# Nanobody design against an SMc04008-like protein

The target is an SMc04008-like domain-containing protein from an unclassified Erythrobacter.

Target sequence: MTDQTDPLDSLDDEVAAAAFRRLVRHLRHRHDAQNIELMGLAGFCRNCLADWIRDAGYDGEKAQARELIHGMPMDEWKATKQQPATQEQIEAMEKSLTKNRADLR

Starting nanobody, numbered sequentially along the chain: EVQLVESGGGLVQTGGSLRLSCTASGSIDTLALIGWYRQVPGTQYELVAGILSSGKTYYEDSVKGRFTISRDNAKNTLYLQMNSLKPEDTGMYYCAGFNLLDETWSWGQGTQVTVSS

The two are predicted to dock like this:
Amino acid sequence: MTDQTDPLDSLDDEVAAAAFRRLVRHLRHRHDAQNIELMGLAGFCRNCLADWIRDAGYDGEKAQARELIHGMPMDEWKATKQQPATQEQIEAMEKSLTKNRADLR
Amino acid sequence: EVQLVESGGGLVQTGGSLRLSCTASGSIDTLALIGWYRQVPGTQYELVAGILSSGKTYYEDSVKGRFTISRDNAKNTLYLQMNSLKPEDTGMYYCAGFNLLDETWSWGQGTQVTVSS
Repeated sequence: MTDQTDPLDSLDDEVAAAAFRRLVRHLRHRHDAQNIELMGLAGFCRNCLADWIRDAGYDGEKAQARELIHGMPMDEWKATKQQPATQEQIEAMEKSLTKNRADLR
Repeated sequence: EVQLVESGGGLVQTGGSLRLSCTASGSIDTLALIGWYRQVPGTQYELVAGILSSGKTYYEDSVKGRFTISRDNAKNTLYLQMNSLKPEDTGMYYCAGFNLLDETWSWGQGTQVTVSS
């Protein structure tokens, strides 16, 4: 069951939207932080944000959502920003993802 | 781009067994943490059983000793043997892995497992 008294639920939608846009632009600026590294640290990355806006009702295709979040087409991101994942990064991601198990209580 | 197709779900009584299969259209080797995932309503997908890049297997605590993940590289197929099934195991099961080149998840369409009392 979700906690219906969480103060975050009462945050004004326009304030939340402005903060989200700032987060996305900050992540675009910090392109040195690889998606694999974000996955290892916190179990989510820029691609998760693209999924989440689609889950929330954005009606664009997956590729459009990814471009919206990354600020460029994904072919360009892959060619100009993405670095090959290291074994250490893969292992950190794998460990981090086992912690993403949801607790519905 | 790798496509994943699951099969083997169904209705089974408590204590029964099912074997899930996941066949890939391309090389499974490009996918990290290839495994079986279960969606819990209102949250992200949970890893039920997976094969790590080290080759070691991972199982969530609630399925250890009852579920076994394996793969057949020649057939490009991942399996989940589910024994001693409980009503709590009911859910939609997905074969999935993280594509290291594209930095996206490859997901199957899911196969329903229903365990009746």

All structures and outcomes described here are computational predictions, and none has been measured in the laboratory.

## 1. D29S, Y58H, D102E

Changing D29S in CDR1, Y58H in CDR2 and D102E in CDR3 leaves predicted affinity about the same. Binder position 29 has no lasting target contact either way, and His58 rests against target Thr98 as tyrosine did. Glu102 preserves the salt bridge to target Lys78 and the backbone hydrogen bond to Arg66. The starting design remains the running best.

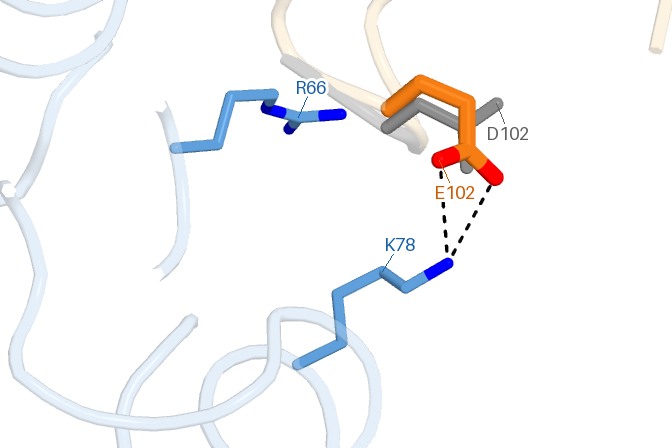
D102E beside target Arg66 and Lys78, with the old side chain gray, the new one orange and target residues blue. Each close-up shows one of several predicted models, with close polar atoms joined by dashes; a bond that most other predictions lack is treated as absent in the text.

## 2. Y58D, L101S, D102N

With Y58D in CDR2 and L101S and D102N in CDR3, the candidate comes out level in the prediction. Asp58 trades contact with target Thr98 for a salt bridge to Arg101. Neutral Asn102 loses the salt bridge to target Lys78, while Ser101 gains a hydrogen bond to that lysine. These exchanges may cancel, and none is kept.

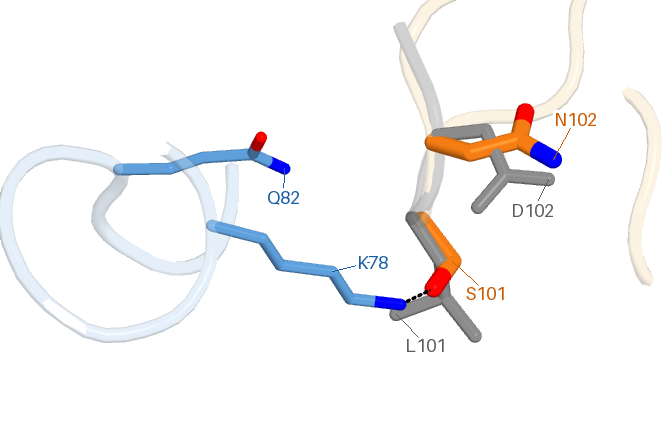
D102N and L101S with target Lys78 and Gln82.

## 3. L52M, E103I

Combining L52M in CDR2 with E103I in CDR3 is expected to reduce affinity. Met52 lies against target Glu94, as leucine did. Ile103 touches target Asn35 and Ile36 but gives up glutamate's hydrogen bond to Asn35 and contact with Gln82. The backbone hydrogen bond of neighbouring Asp102 moves from target Arg66 to Asn47. The lost contacts may outweigh the gains, and the pair is dropped.

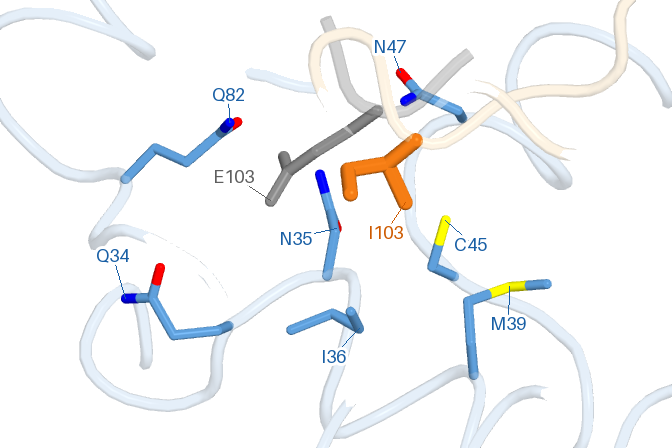
E103I among target residues including Asn35, Ile36, Asn47 and Gln82.

## 4. L52M, S53T, T104G

The candidate carrying L52M and S53T in CDR2 and T104G in CDR3 comes out ahead in the prediction. Thr53 keeps serine's hydrogen bonds to target Gln87 and Glu94 and, with its extra methyl group, now presses against Ile90 and Glu94. Met52 still meets target Glu94, and CDR1 gains contacts with Glu94 and Thr98. Gly104 gives up most of threonine's contact with target Lys62 and Arg66, and Asp102 loses its bridge to Lys78. A closer fit around target Glu94 plausibly outweighs these losses. All three changes enter the running best.

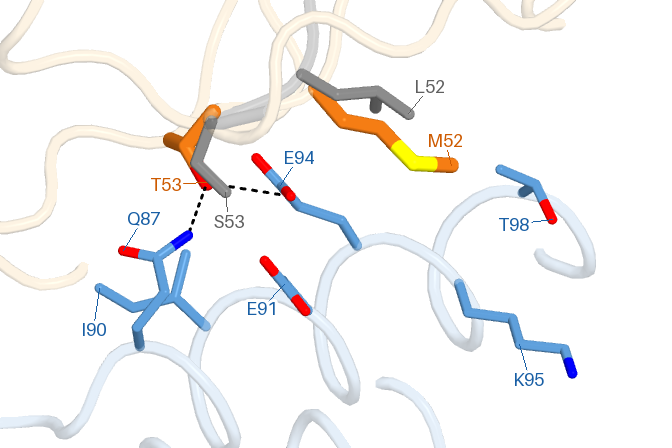
S53T and L52M near target Gln87, Ile90 and Glu94.

## 5. L100S, D102E, E103S

Three CDR3 changes, L100S, D102E and E103S, are expected to reduce affinity sharply. Ser100 still touches target Ile90 but offers it much less nonpolar surface. Asp102 in the running best forms salt bridges with target Lys62 and Arg66, whereas Glu102 pairs with Lys78 instead. Ser103 loses the hydrogen bond to target Asn35. Any of these could contribute, and all are discarded.

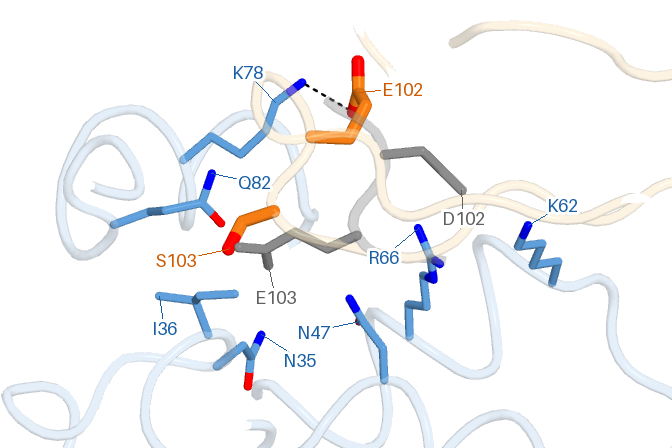
E103S and D102E near target Asn35, Asn47, Lys62, Arg66 and Lys78.

## 6. F98V, G104S

Introducing F98V and G104S into CDR3 is expected to enhance affinity. Valine reaches the same target residues as phenylalanine, Met39 and Met93, so this nonpolar patch apparently needs no aromatic ring. Ser104 contacts target Asn47 and hydrogen-bonds to Lys62, where glycine only brushed Arg66. Asp102 gains a backbone hydrogen bond to target Asn47 but loses its bridge to Lys62. CDR3 may sit better overall, and both changes are carried forward.

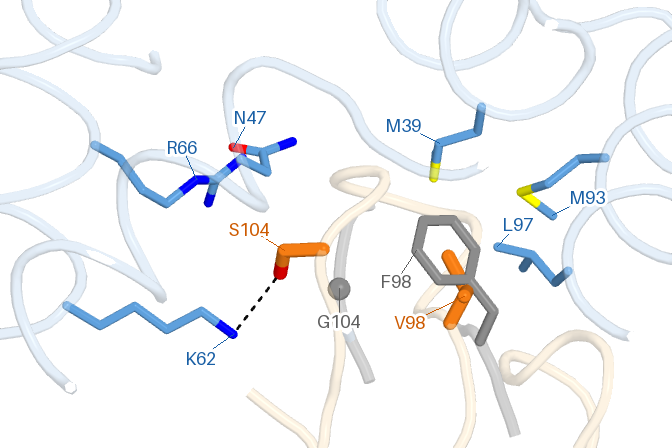
F98V and G104S with target Met39, Asn47, Lys62 and Met93.

## 7. A32V, L33I, V98I

A32V and L33I in CDR1, together with V98I in CDR3, come out far behind in the prediction. Val32 only grazes target Glu94, which alanine rested against. Ile33 loses the backbone hydrogen bond to target Glu94 and the contact with Thr98, while Ile98 keeps Met93 but loses Met39. Branching close to the CDR1 backbone may hinder its approach to the target helix. The running best is unchanged.

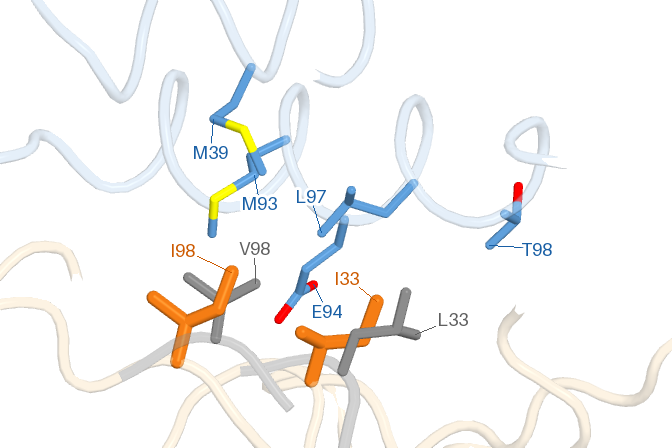
L33I and V98I against target Met39, Met93, Glu94, Leu97 and Thr98.

## 8. Y58H, L101E

Little change in affinity is predicted for Y58H in CDR2 with L101E in CDR3. Histidine again takes over tyrosine's contact with target Thr98. Leu101 was only loosely near target Lys78 and Gln82, and Glu101 makes a backbone hydrogen bond to Gln82 without pairing its charge. The candidate is not adopted.

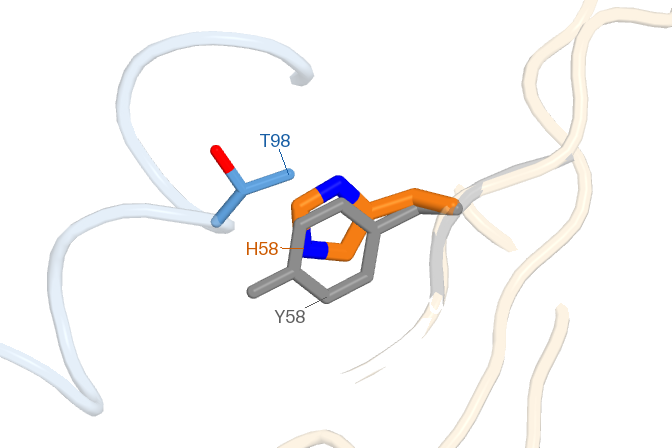
Y58H beside target Thr98.

## 9. A32G, Y58H

Pairing A32G in CDR1 with Y58H in CDR2 gives a near tie in the prediction. Without a methyl group, Gly32 has only slight contact with target Glu94, but neighbouring Leu33 now touches that residue and may compensate. His58 stays against target Thr98. Neither change is retained.

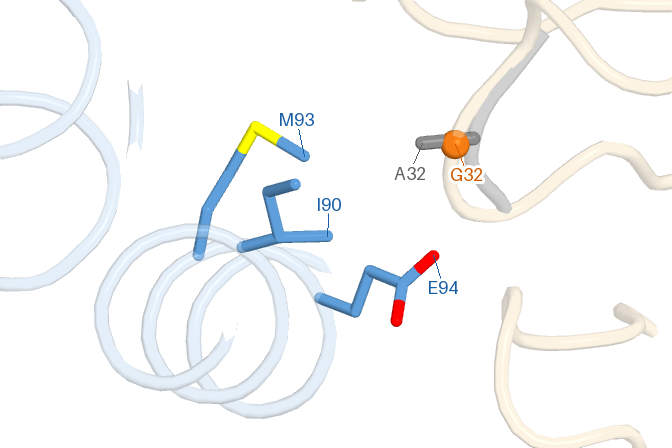
A32G near target Ile90, Met93 and Glu94.

## 10. T53N, L100G, E103D

A large drop in affinity is expected from T53N in CDR2 with L100G and E103D in CDR3. The nanobody shifts on the target. Asn53 lacks threonine's hydrogen bonds to target Gln87 and Glu94, and neither it nor Gly100 holds Ile90. Asp103 leaves target Asn35 and Asn47 and pairs with Arg105, but lies close to the like-charged Asp51. Losing the grip around target Ile90 may be what lets the binder move. The candidate is set aside.

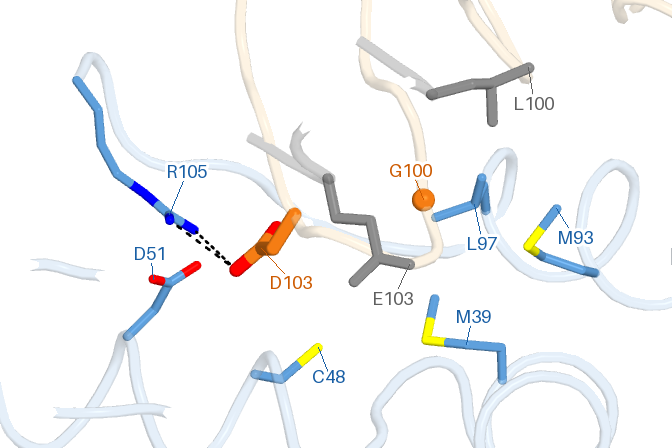
E103D and L100G near target Met39, Asp51, Met93 and Arg105, with the old binder overlaid on the new pose.

## 11. V98I, L101F, E103D

The CDR3 changes V98I, L101F and E103D put the candidate behind in the prediction. Ile98 adds target Leu97 to its methionine contacts, and Phe101 makes a backbone hydrogen bond to Gln82. Asp103 keeps target Asn35 and Asn47 and also touches Ile36, an awkward neighbour for a charge. Binder Ser104 loses its hydrogen bond to target Lys62. These mixed contacts do not clearly explain the result, and nothing is kept.

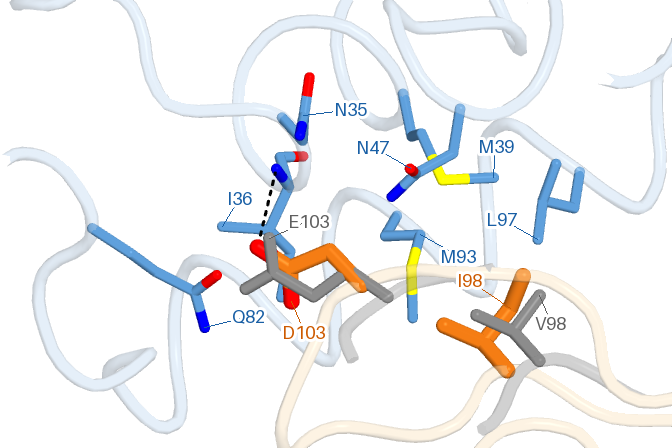
E103D and V98I near target Asn35, Ile36, Met39, Met93 and Leu97.

## 12. L100Y, D102N

With L100Y and D102N in CDR3, affinity is expected to fall substantially. Tyr100 still meets target Ile90, while Asn102 keeps the backbone hydrogen bond to Asn47 but loses Arg66, including the salt bridge. Ser104 also loses target Asn47 and Lys62. D102N was tolerated in candidate 2, so either the charge matters more in this background or the bulky tyrosine disturbs the loop. Both changes are dropped.

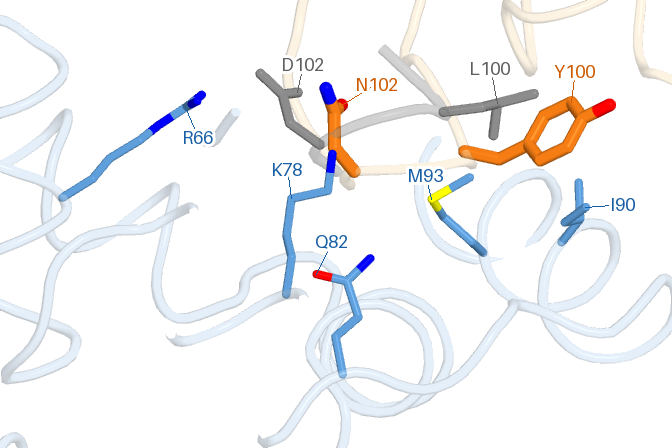
D102N and L100Y with target Arg66, Lys78 and Ile90.

## 13. Y58H, L101E, E103I

Y58H in CDR2 with L101E and E103I in CDR3 comes out ahead in the prediction. His58 keeps target Thr98, and Glu101 forms a salt bridge to Lys78 and a backbone hydrogen bond to Gln82. Ile103 retains target Asn35 and Asn47 and adds nonpolar contact with Ile36. Asp102 loosens against target Arg66, and Ser104 loses its hydrogen bond to Lys62.

Only E103I separates this design from candidate 8, so isoleucine tips the balance here, perhaps also by positioning Glu101. Candidate 3 fared differently, possibly because glutamate there had a hydrogen bond to target Asn35 to lose. All three changes join the running best.

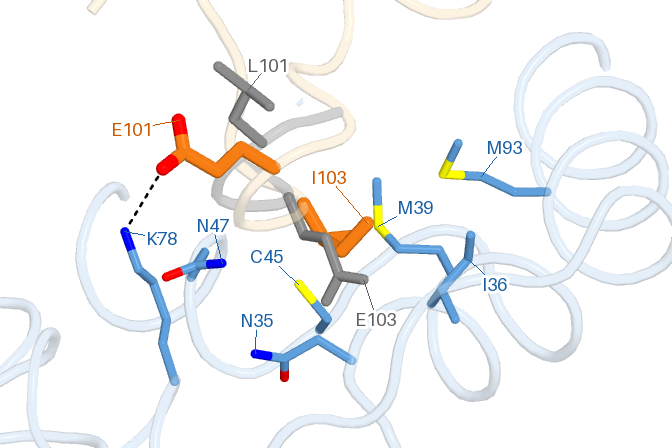
E103I and L101E near target Asn35, Ile36, Asn47 and Lys78.

## 14. D29S, S104G

Predicted affinity holds roughly steady with D29S in CDR1 and S104G in CDR3. Binder position 29 again makes no stable target contact. Gly104 keeps only a light touch on target Asn47, while Trp105 gains contact with Met39. Serine therefore seems dispensable in this background, though the running best keeps it.

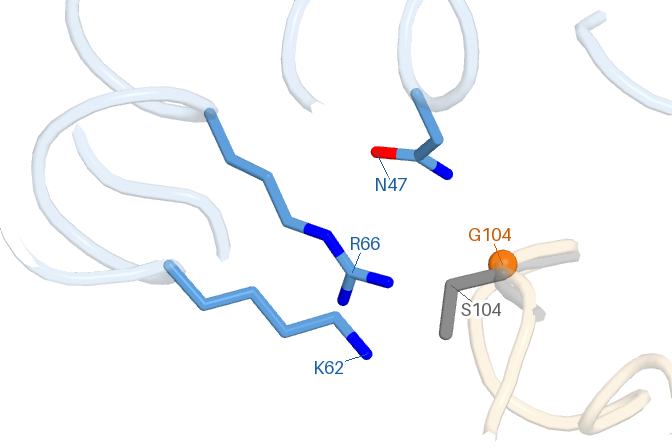
S104G near target Asn47, Lys62 and Arg66.

## 15. H58D, E101T

The candidate with H58D in CDR2 and E101T in CDR3 comes out neither ahead nor behind in the prediction. Asp58 maintains contact with target Thr98. Thr101 keeps the backbone hydrogen bond to target Gln82 but loses the salt bridge to Lys78, which suggests that this bridge contributes little. The running best stands.

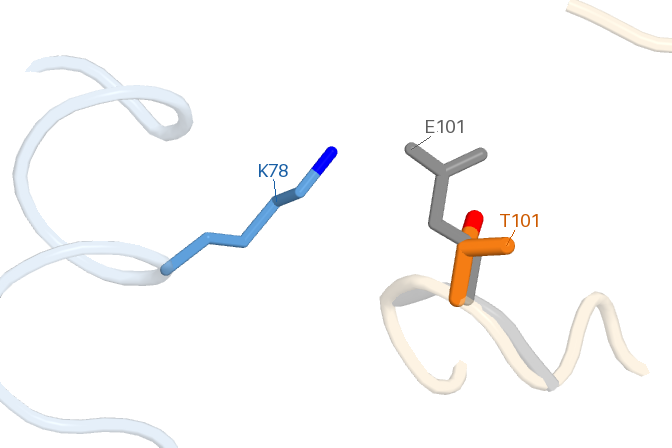
E101T beside target Lys78.

## 16. L100F, D102E, S104E

Making L100F, D102E and S104E in CDR3 is expected to reduce affinity. Phe100 stays on target Ile90. Glu102 switches its salt bridge from target Arg66 to Lys78, and Glu104 leaves Asn47 to pair with Lys62 and Arg66. Meanwhile Val98 loses target Met39, and Trp105 loses its backbone hydrogen bond to Lys62. The new charge pairs may come at the expense of the loop's fit, and the changes are not kept.

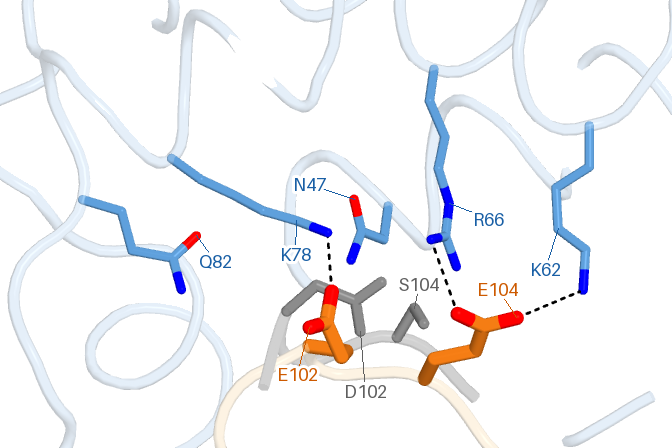
D102E and S104E near target Asn47, Lys62, Arg66 and Lys78.

## 17. L33A, T53P

L33A in CDR1 and T53P in CDR2 leave the candidate far behind in the prediction. Ala33 keeps the backbone hydrogen bond to target Glu94 but no longer reaches Leu97 or Thr98. Proline has neither a hydroxyl nor a backbone NH, and Pro53 loses the hydrogen bonds to target Gln87 and Glu94 along with the Ile90 contact. Both changes probably weaken the hold on the same helix, and they are discarded.

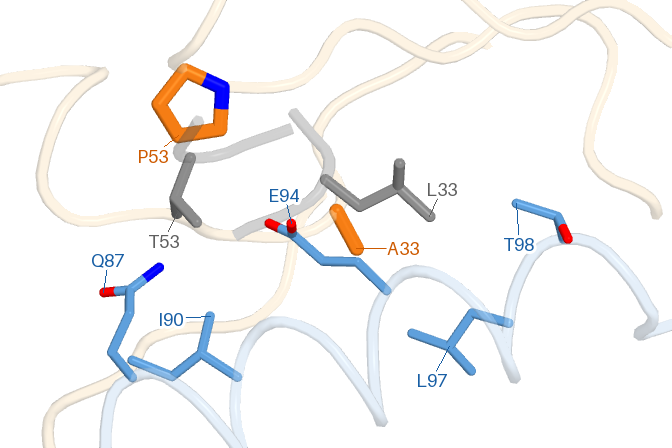
L33A and T53P along target Gln87, Ile90, Glu94, Leu97 and Thr98.

## Final design

Candidate 13 is the best overall and comes out far ahead of the start, with a confidently predicted interface. It carries L52M, S53T, Y58H, F98V, L101E, E103I and T104S.

Final sequence: EVQLVESGGGLVQTGGSLRLSCTASGSIDTLALIGWYRQVPGTQYELVAGIMTSGKTHYEDSVKGRFTISRDNAKNTLYLQMNSLKPEDTGMYYCAGVNLEDISWSWGQGTQVTVSS

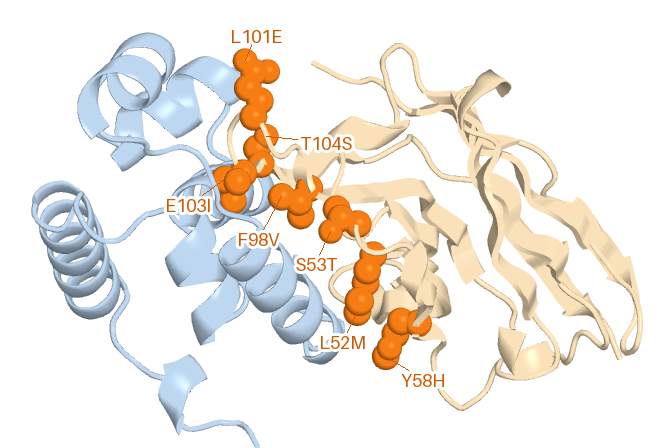
The final complex, with the target pale blue, the binder pale orange and side chains that differ from the start as orange spheres.

## What the predictions favor

Changes were made in groups, so most single-position preferences are inferences.

Along the target helix from Gln87 to Thr98, the predictions favor a small residue at binder position 32, leucine at 33 and a small hydroxyl side chain, apparently best as threonine, at 53. Leu100 covers target Ile90, and a compact nonpolar residue such as Val98 suits Met39 and Met93. Elsewhere in CDR3, they favor Asp102 paired with target Arg66, Ile103 against Asn35 and Ile36 in the final background, and serine or glycine at 104. Binder positions 29, 58 and 101 appear tolerant.

The predictions argue against removing the hydroxyl at binder position 53 or replacing Leu33 or Leu100, since every candidate that does so falls behind. They also discourage isoleucine at 98, aspartate at 103 and adding salt bridges at the cost of the existing fit.